Nanobody edits against the microsporidian 60S ribosomal protein L30

The target is 60S ribosomal protein L30 from Microsporidia: MRGKSNKGDNVTSSLLLAMRTGKYIVGFKRAIKSVIMKKAKCLVISSNFPSTKRKLLEYYSVLAGGLPIIFHSANNEELGSITERGHRLGCISIIDQGEAELIPAKGE

The starting binder is a nanobody, numbered sequentially along its chain: EVQLLESGGGEVQPGGSLRLSCAASGFIISDYTMSWYRQAPGKQREWVSTIFTSGSTSYAESVKGRFTISRDNAKNTLYLQMSSLRAEDTAVYYCATNEYDDDEGDDDPHQYWGQGTLVTVKP

Predicted complex (target, then binder):
Amino acid sequence: MRGKSNKGDNVTSSLLLAMRTGKYIVGFKRAIKSVIMKKAKCLVISSNFPSTKRKLLEYYSVLAGGLPIIFHSANNEELGSITERGHRLGCISIIDQGEAELIPAKGE
Amino acid sequence: EVQLLESGGGEVQPGGSLRLSCAASGFIISDYTMSWYRQAPGKQREWVSTIFTSGSTSYAESVKGRFTISRDNAKNTLYLQMSSLRAEDTAVYYCATNEYDDDEGDDDPHQYWGQGTLVTVKP
């Protein structure tokens, strides 16, 4: 079956546009802080994000009223390369998606 | 004490080649993610290339196929082999350790930088 969906490509493109035109924060601790401060609109995590840290993000997401978490298919090395930041990048908090359509409906 | 010292910059004609070196002291470079960045006058610093602890490499789209990152663990030195140089590659080039624990929640991804070495590609 050829590409049933380009969702991985669309998510990557949307993430890059959000990072280019909007506002974001990188890093797990900064992401948690952004959720607690009610700045985060959406979280994006790498495919190899540690499960204990993921559970903590999910816990804070529930406390924030169901903050969307997008699970990117790229691992943290790939995500660092894709975003042109160069370092491992396991967790991104989107504060403002700018021109992107990354955040699920009504979650802007 | 951690130090990163770049060298190998200079003037070169378009289409030419240069090899940049970054001598590290105070740590073992193979234990860390190492990267090259560059900054042209009046521009934001931009990522060029990374070699991860695994030995995997990655490149910014603007330099793919022209630049090669490598390291010599015996000399504790990072390299950037640049070829097919263009005027837009003119910049100060910096090496940096990118051992940033984004999974552990560190807030600042870049802890150590070199002083930079100037590469000028003549018009």

All structures and outcomes here are computed predictions, and none has been measured in a lab.

1. Q: With the starting design as the parent, what does S35R/T50S/S54R do? A: The mutant is predicted to bind far worse and is dropped. In the parent, binder Thr50 in CDR2 rests against target Gly86 and hydrogen-bonds to its backbone, while binder Ser35 and Ser54 just graze target Gly86 and Glu77, respectively. The mutant cannot be placed reliably on the target. A long arginine at 35 may crowd the Gly86 loop, but the three edits cannot be judged separately.

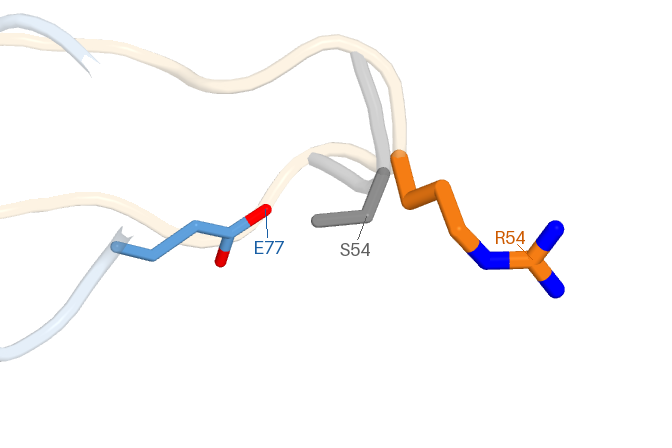
S54R near target Glu77, with the mutant laid onto the parent's pose, the old side chain gray, the new one orange and the target residue blue. These views use one predicted model apiece and draw its polar contacts as dashes; some don't hold up in repeat predictions, and the text doesn't count them.

2. Q: How does F52V/S58G/D107I compare with the same parent? A: It is predicted to bind far worse, so the parent stays. Binder Phe52 in CDR2 normally lies against target Glu77 and Arg88, binder Ser58 brushes target Ser81, and binder Asp107 in CDR3 leans on target Arg30. No dependable arrangement emerges for the mutant. Valine is probably too short to cover what the ring covers, though the other edits may contribute.

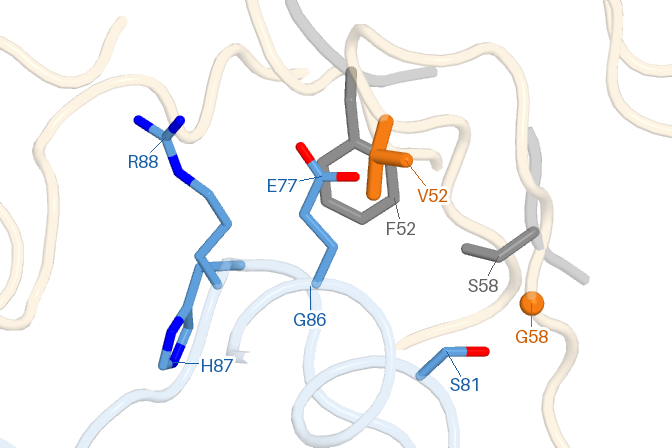
F52V and S58G beside target Glu77, Ser81, Gly86, His87 and Arg88.

3. Q: What happens with F52W alone? A: This mutant is predicted to bind better and becomes the parent. Tryptophan keeps the phenylalanine's contacts with target Glu77 and Arg88 and also reaches target His87. Nearby, binder Ser35 gains a hydrogen bond to the backbone of target Gly86. The larger ring system seems to fill the space beside this loop more fully, which may help seat its neighbours.

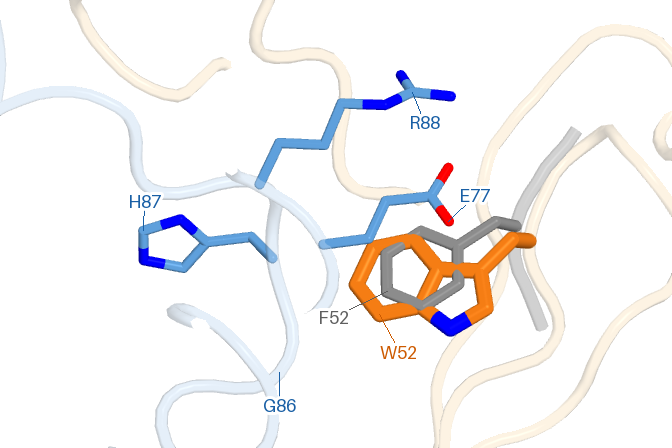
F52W with target Glu77, Gly86, His87 and Arg88.

4. Q: What is the effect of D102S in CDR3? A: Predicted binding is about the same, and the edit is not kept. In the parent, the backbone of binder Asp102 hydrogen-bonds to target Lys53, whereas Ser102 has no lasting contact. Neither that bond nor the negative charge appears to contribute much here.

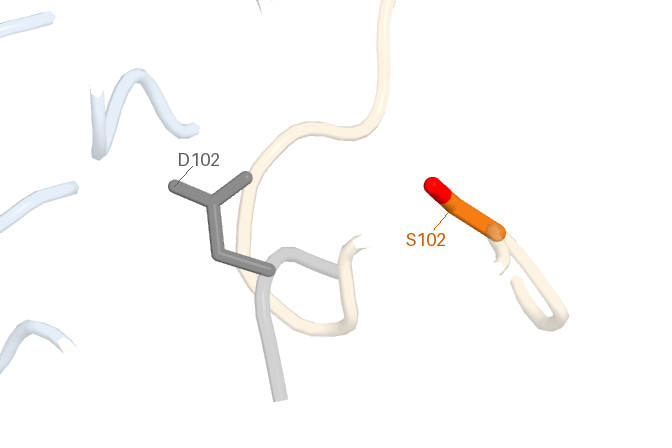
D102S, with the parent laid onto the mutant's pose and no target residue near enough to draw.

5. Q: How does T33Y in CDR1 fare? A: It is predicted to bind better and is carried forward alongside F52W. Binder Thr33 only skims target Gly86 and Arg88. Tyrosine lies against target His87 and Arg88 and hydrogen-bonds to the Arg88 backbone. The binder shifts, and its Trp52 loses contact with that arginine. The trade probably pays because tyrosine offers the loop both a broad ring and a hydroxyl that reaches farther than threonine's.

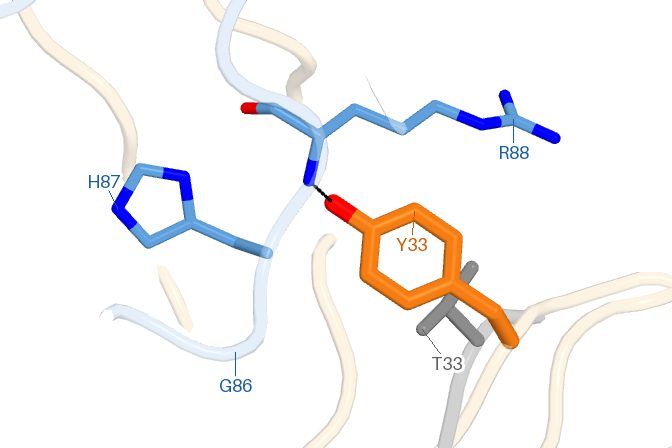
T33Y next to target Gly86, His87 and Arg88.

6. Q: What follows from W52H/D102E/D107E? A: Predicted binding is far worse, and the parent stands. There, binder Trp52 meets target Glu77 and His87, binder Asp102 hydrogen-bonds to the backbone of target Gly90, and binder Asp107 lightly touches target Lys29 and Arg30. The mutant's position is too uncertain to show new contacts. Both glutamates preserve charge, so the smaller, more polar ring at 52 is the likeliest cause, although it is not tested alone.

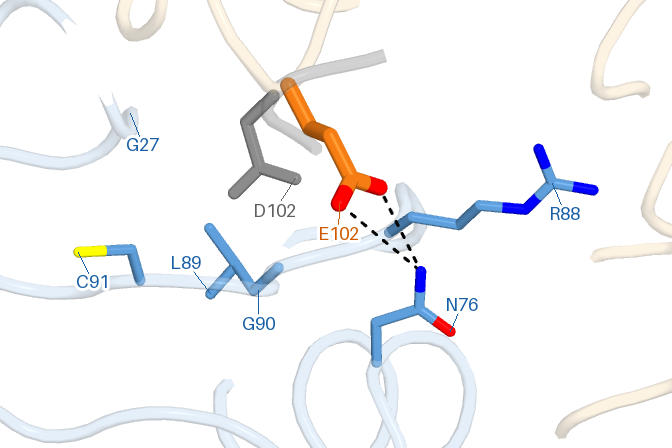
D102E among target Gly27, Asn76, Arg88, Leu89, Gly90 and Cys91.

7. Q: What about T50Q/W52Q/D106W? A: The mutant is predicted to bind far worse and is set aside. The edits replace binder Thr50, which hydrogen-bonds to the backbone of target Gly86, and binder Trp52, which covers target Glu77 and His87. Binder Asp106 has no regular partner in the parent. Without a trustworthy model of the complex, one can only infer that flexible glutamines substitute poorly for a compact threonine and a flat ring. The added bulk at 106 may matter too.

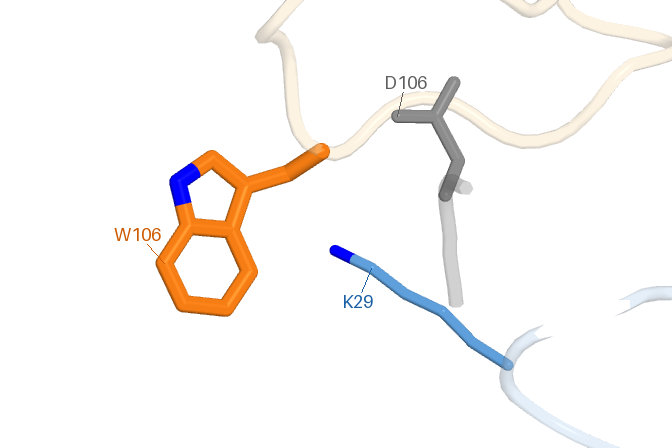
D106W near target Lys29, with the mutant laid onto the parent's pose.

8. Q: What does Y32V do in CDR1? A: The mutant is predicted to bind about as well as the parent, which is retained. Neither tyrosine nor valine at this position holds a contact with the target. The binder does shift, so that its Thr53 hydrogen-bonds to target Arg88 and its Asp103 rests on the same arginine. That aspartate also comes close to target Glu77, and repulsion between the two acids may offset the gains.

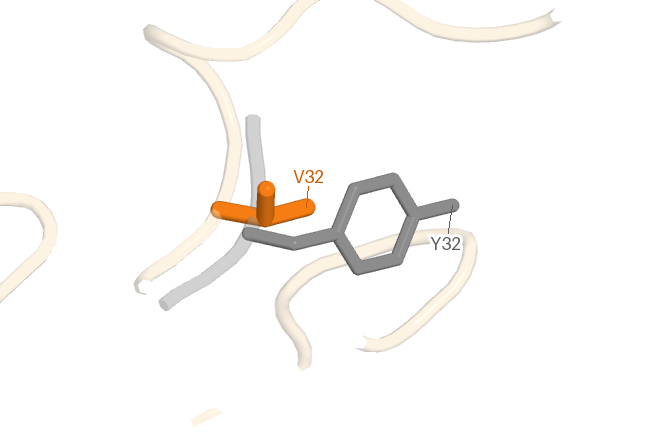
Y32V, with no target residue close enough to show.

9. Q: How does Y33T/G105V/D108Q turn out? A: It is predicted to bind worse and is not kept. Binder Thr33 only grazes target Arg88, giving up tyrosine's contact with target His87 and its bond to the Arg88 backbone. Binder Val105 loses glycine's faint contacts with target Phe28, Lys29 and Lys53, and binder position 108 has no steady partner either way. Binder Trp52 and Thr53 pick up contacts with target Arg88, apparently too little to compensate. Given mutant 5, losing the tyrosine is the probable cost.

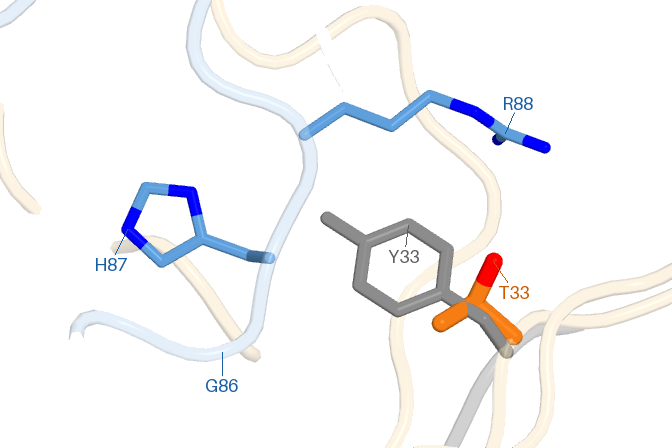
Y33T beside target Gly86, His87 and Arg88.

10. Q: What comes of D102T? A: Predicted binding is essentially unchanged, and the parent stays. Binder Asp102 hydrogen-bonds to the backbone of target Gly90, while threonine finds no stable contact. As the pose shifts, binder Asp106 forms a salt bridge with target Lys53, and binder Asp108 makes a backbone-to-backbone hydrogen bond with target Arg88. The acidic CDR3 seems able to exchange one set of polar contacts for another.

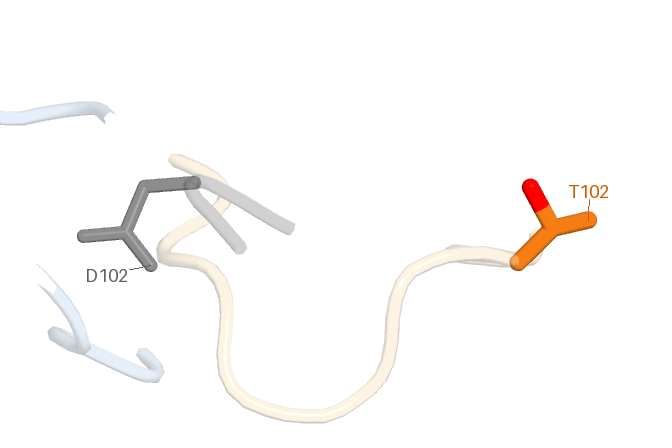
D102T, with the parent laid onto the mutant's pose and no target residue in drawing range.

11. Q: How does D107Q compare? A: It is predicted to bind about the same and is not adopted. Binder Asp107 only brushes target Lys29 and Arg30 in this parent, and glutamine keeps no contact for long. A charge so loosely engaged plausibly costs little to remove.

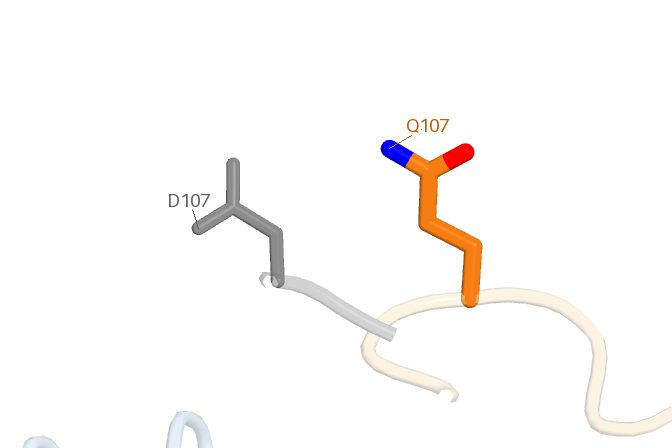
D107Q, with the parent laid onto the mutant's pose and no target residue near enough to appear.

12. Q: What is the result of Y33T/S58R/D106N? A: This mutant is predicted to bind far worse and is discarded. It removes binder Tyr33 from target His87 and Arg88, puts arginine where binder Ser58 skims target Ser81, and neutralizes the unpaired binder Asp106. No reliable placement is found. The drop exceeds that of mutant 9, which also carries Y33T, so the accompanying edits probably matter as well.

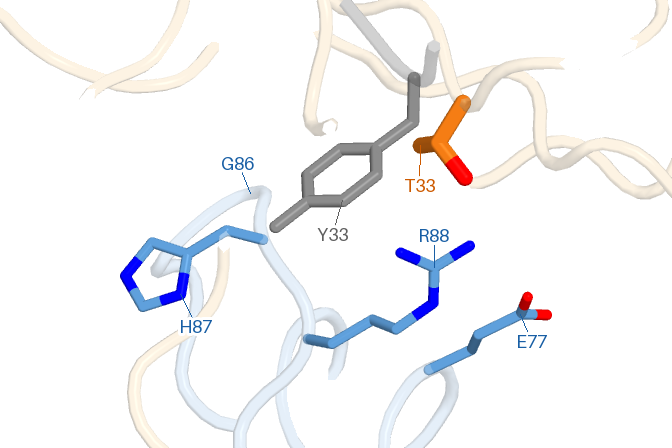
Y33T with target Glu77, Gly86, His87 and Arg88.

13. Q: What does I28T/Y32V/N98I do? A: The mutant is predicted to bind better, and all three edits pass into the parent. Binder positions 28 and 32 in CDR1 have no steady target contact before or after. Nor does binder Asn98 in CDR3, and isoleucine there only just reaches target His87. The pose shifts, however: binder Trp52 regains target Arg88, binder Glu99 forms a salt bridge with that arginine, and binder Tyr100 settles against target Val26. The benefit therefore looks indirect. Y32V alone is neutral in mutant 8, and no single edit can take the credit.

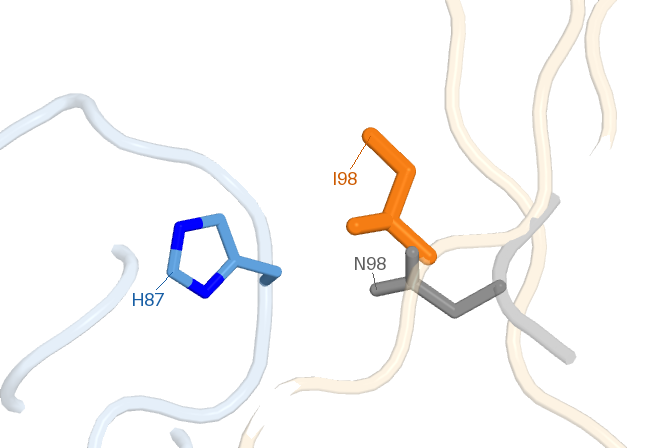
N98I beside target His87.

14. Q: How does D107W fare in this parent? A: Predicted binding is worse, so aspartate stays. Binder Asp107 now forms a salt bridge with Lys33 on a target helix. Tryptophan cannot pair with that charge and finds no steady contact of its own, and binder Asp101 loses its hydrogen bond to the backbone of target Gly90. The bulky ring may unsettle the surrounding CDR3.

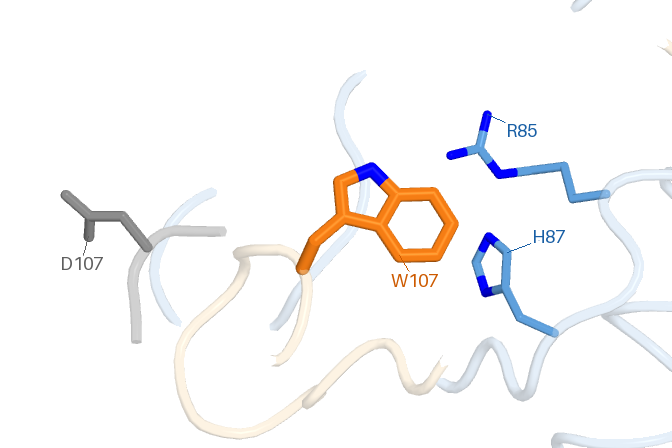
D107W with target Arg85 and His87, the parent laid onto the mutant's pose.

15. Q: What happens with S58R/Y100M/G105T? A: It is predicted to bind worse and is left behind. Binder Tyr100 lies against target Val26 and His87 and hydrogen-bonds to target Arg85, but methionine keeps only His87. Binder Thr105 lacks the bond that glycine's backbone makes to target Lys29, and the bridge from binder Asp107 to target Lys33 disappears. Binder Arg58 sits more closely on target Ser81 than serine does and gains a salt bridge with target Glu78, yet the CDR3 losses appear to outweigh any benefit.

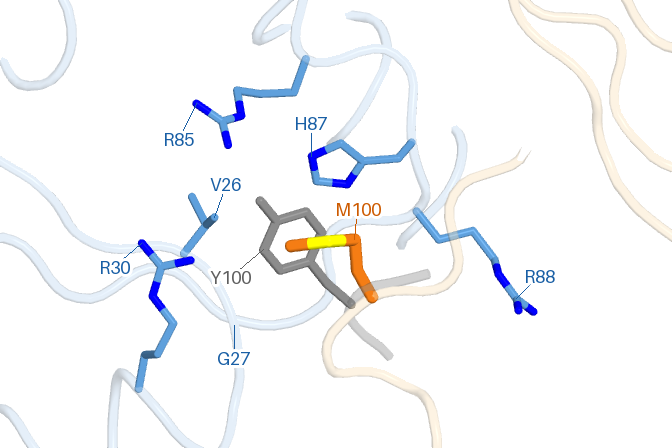
Y100M among target Val26, Gly27, Arg30, Arg85, His87 and Arg88.

16. Q: What about Y100W/D106Y/D107E? A: The mutant is predicted to bind much as the parent does and does not replace it. Binder Trp100 keeps target Val26 and His87, adds Arg30, and hydrogen-bonds to His87 instead of Arg85. Binder Tyr106 loses a slight touch on target Lys29, and binder Glu107 grazes target Arg30 instead of pairing with Lys33. Elsewhere, binder Asp101 lets go of target Gly90, while binder Asp102 engages target Phe28 and binder Asp108 bridges to target Arg30. Gains and losses seem to balance.

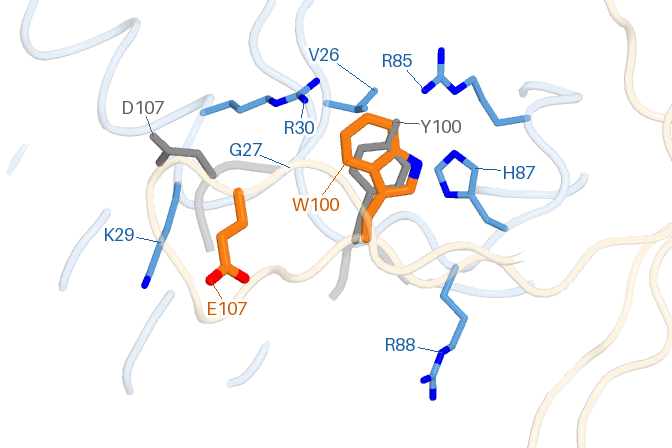
Y100W and D107E with target residues including Val26, Lys29, Arg30, Arg85 and His87.

17. Q: What does D107E do by itself? A: Predicted binding hardly changes, and the parent keeps its aspartate. Glutamate makes the same salt bridge with target Lys33. Together with mutant 14, this suggests that an acid suits the position in this parent and that its exact length matters little.

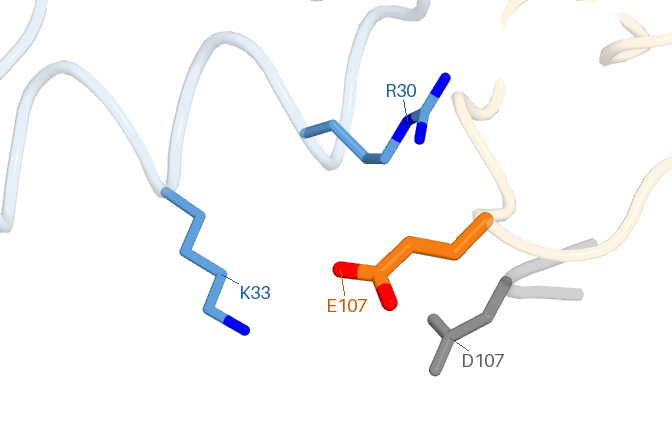
D107E near target Arg30 and Lys33, with the parent laid onto the mutant's pose.

18. Q: How does Y33Q/Y100N/D102E compare? A: It is predicted to bind worse, and none of its edits is kept. Binder Gln33 still meets target His87 and hydrogen-bonds to Arg88, but loses tyrosine's packing against that arginine and the bond to its backbone. Binder Asn100 bonds to target His87 and the Arg88 backbone while giving up Val26 and Arg85. Binder Glu102 trades target Lys53 for Phe49 and Asn76, and binder Asp101 loses target Gly90. New hydrogen bonds apparently do not make up for the lost ring surfaces, though the edits are not separated.

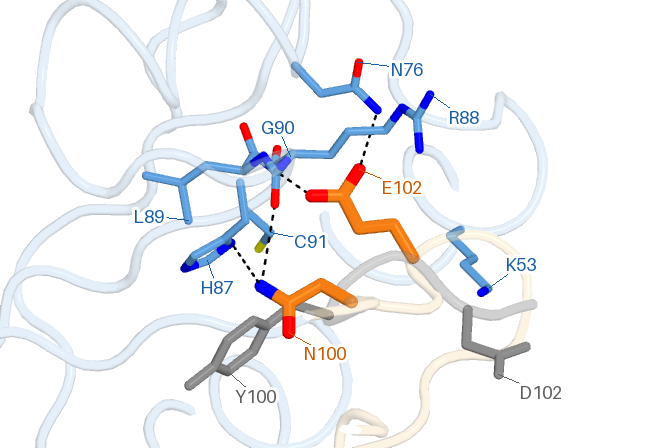
Y100N and D102E with target residues including Lys53, Asn76, His87, Arg88 and Gly90.

19. Q: What is the effect of W52Y? A: The mutant is predicted to bind far worse, so tryptophan stays. Binder Trp52 spans target Glu77, His87 and Arg88, whereas tyrosine reaches only Glu77. The pose shifts, and binder Tyr33 also moves onto target Glu77, losing its contact with His87 and its bond to the Arg88 backbone. Binder Ser35 no longer bonds to target Gly86. An aromatic ring alone seems insufficient here: tryptophan's breadth probably keeps its neighbours aligned with the target loop.

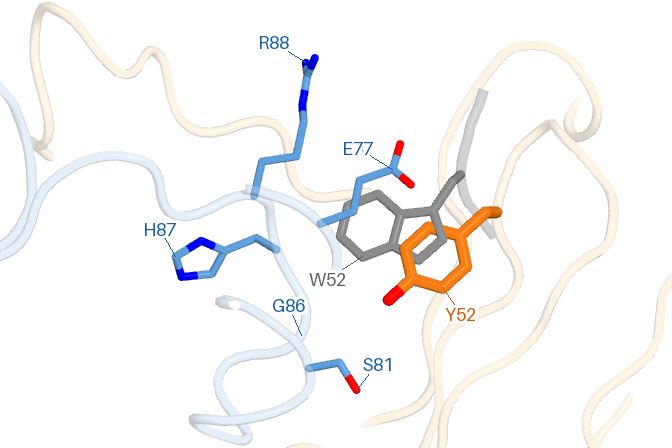
W52Y beside target Glu77, Ser81, Gly86, His87 and Arg88.

The best design overall is mutant 13, which carries I28T/Y32V/T33Y/F52W/N98I. Its interface is modelled with confidence, and it is predicted to bind far better than the starting design.

Its sequence is: EVQLLESGGGEVQPGGSLRLSCAASGFTISDVYMSWYRQAPGKQREWVSTIWTSGSTSYAESVKGRFTISRDNAKNTLYLQMSSLRAEDTAVYYCATIEYDDDEGDDDPHQYWGQGTLVTVKP

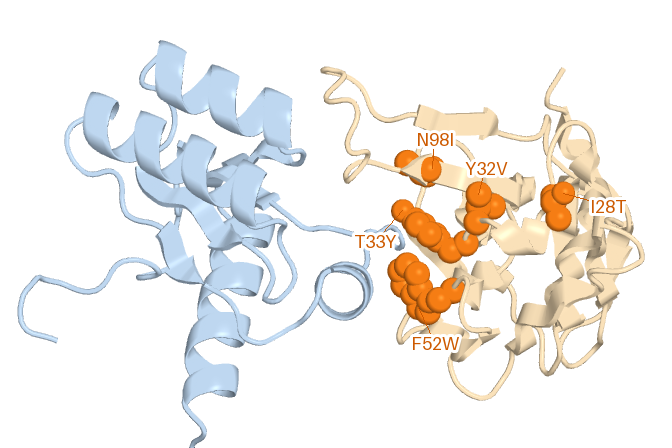
The whole final complex, with the target pale blue, the binder pale orange and the side chains that differ from the start as orange spheres.

The predictions favor a binder that covers the target loop from Glu84 to Arg88 with broad rings and hydrogen-bonds to its backbone. The clearest preferences, each supported by a single edit, are tryptophan at binder position 52, spanning target Glu77, His87 and Arg88, and tyrosine at binder position 33, against His87 and Arg88. The small hydroxyl side chains of binder Ser35 and Thr50 suit the backbone of target Gly86. In the binder's framework, Tyr37 bonds to the backbone of target Arg85 and Trp47 covers target Ser81 and Glu84 through Gly86, although neither position is varied.

In CDR3, the predictions favor a large aromatic at 100 against target Val26 and His87. Acids meet the surrounding positive charges: binder Glu99 pairs with target Arg88, binder Asp103 with target Lys53, and either aspartate or glutamate at binder position 107 with target Lys33. Position 102 tolerates serine or threonine in the parents where they are tried. Binder Thr28, Val32 and Ile98 are favored as a group, probably through their effect on the pose.

The predictions argue against smaller side chains at 52 or 33 and against tryptophan at 107. Less certainly, because the evidence comes from combined edits, they also discourage removing the ring at 100 or putting long side chains at 35 and 50.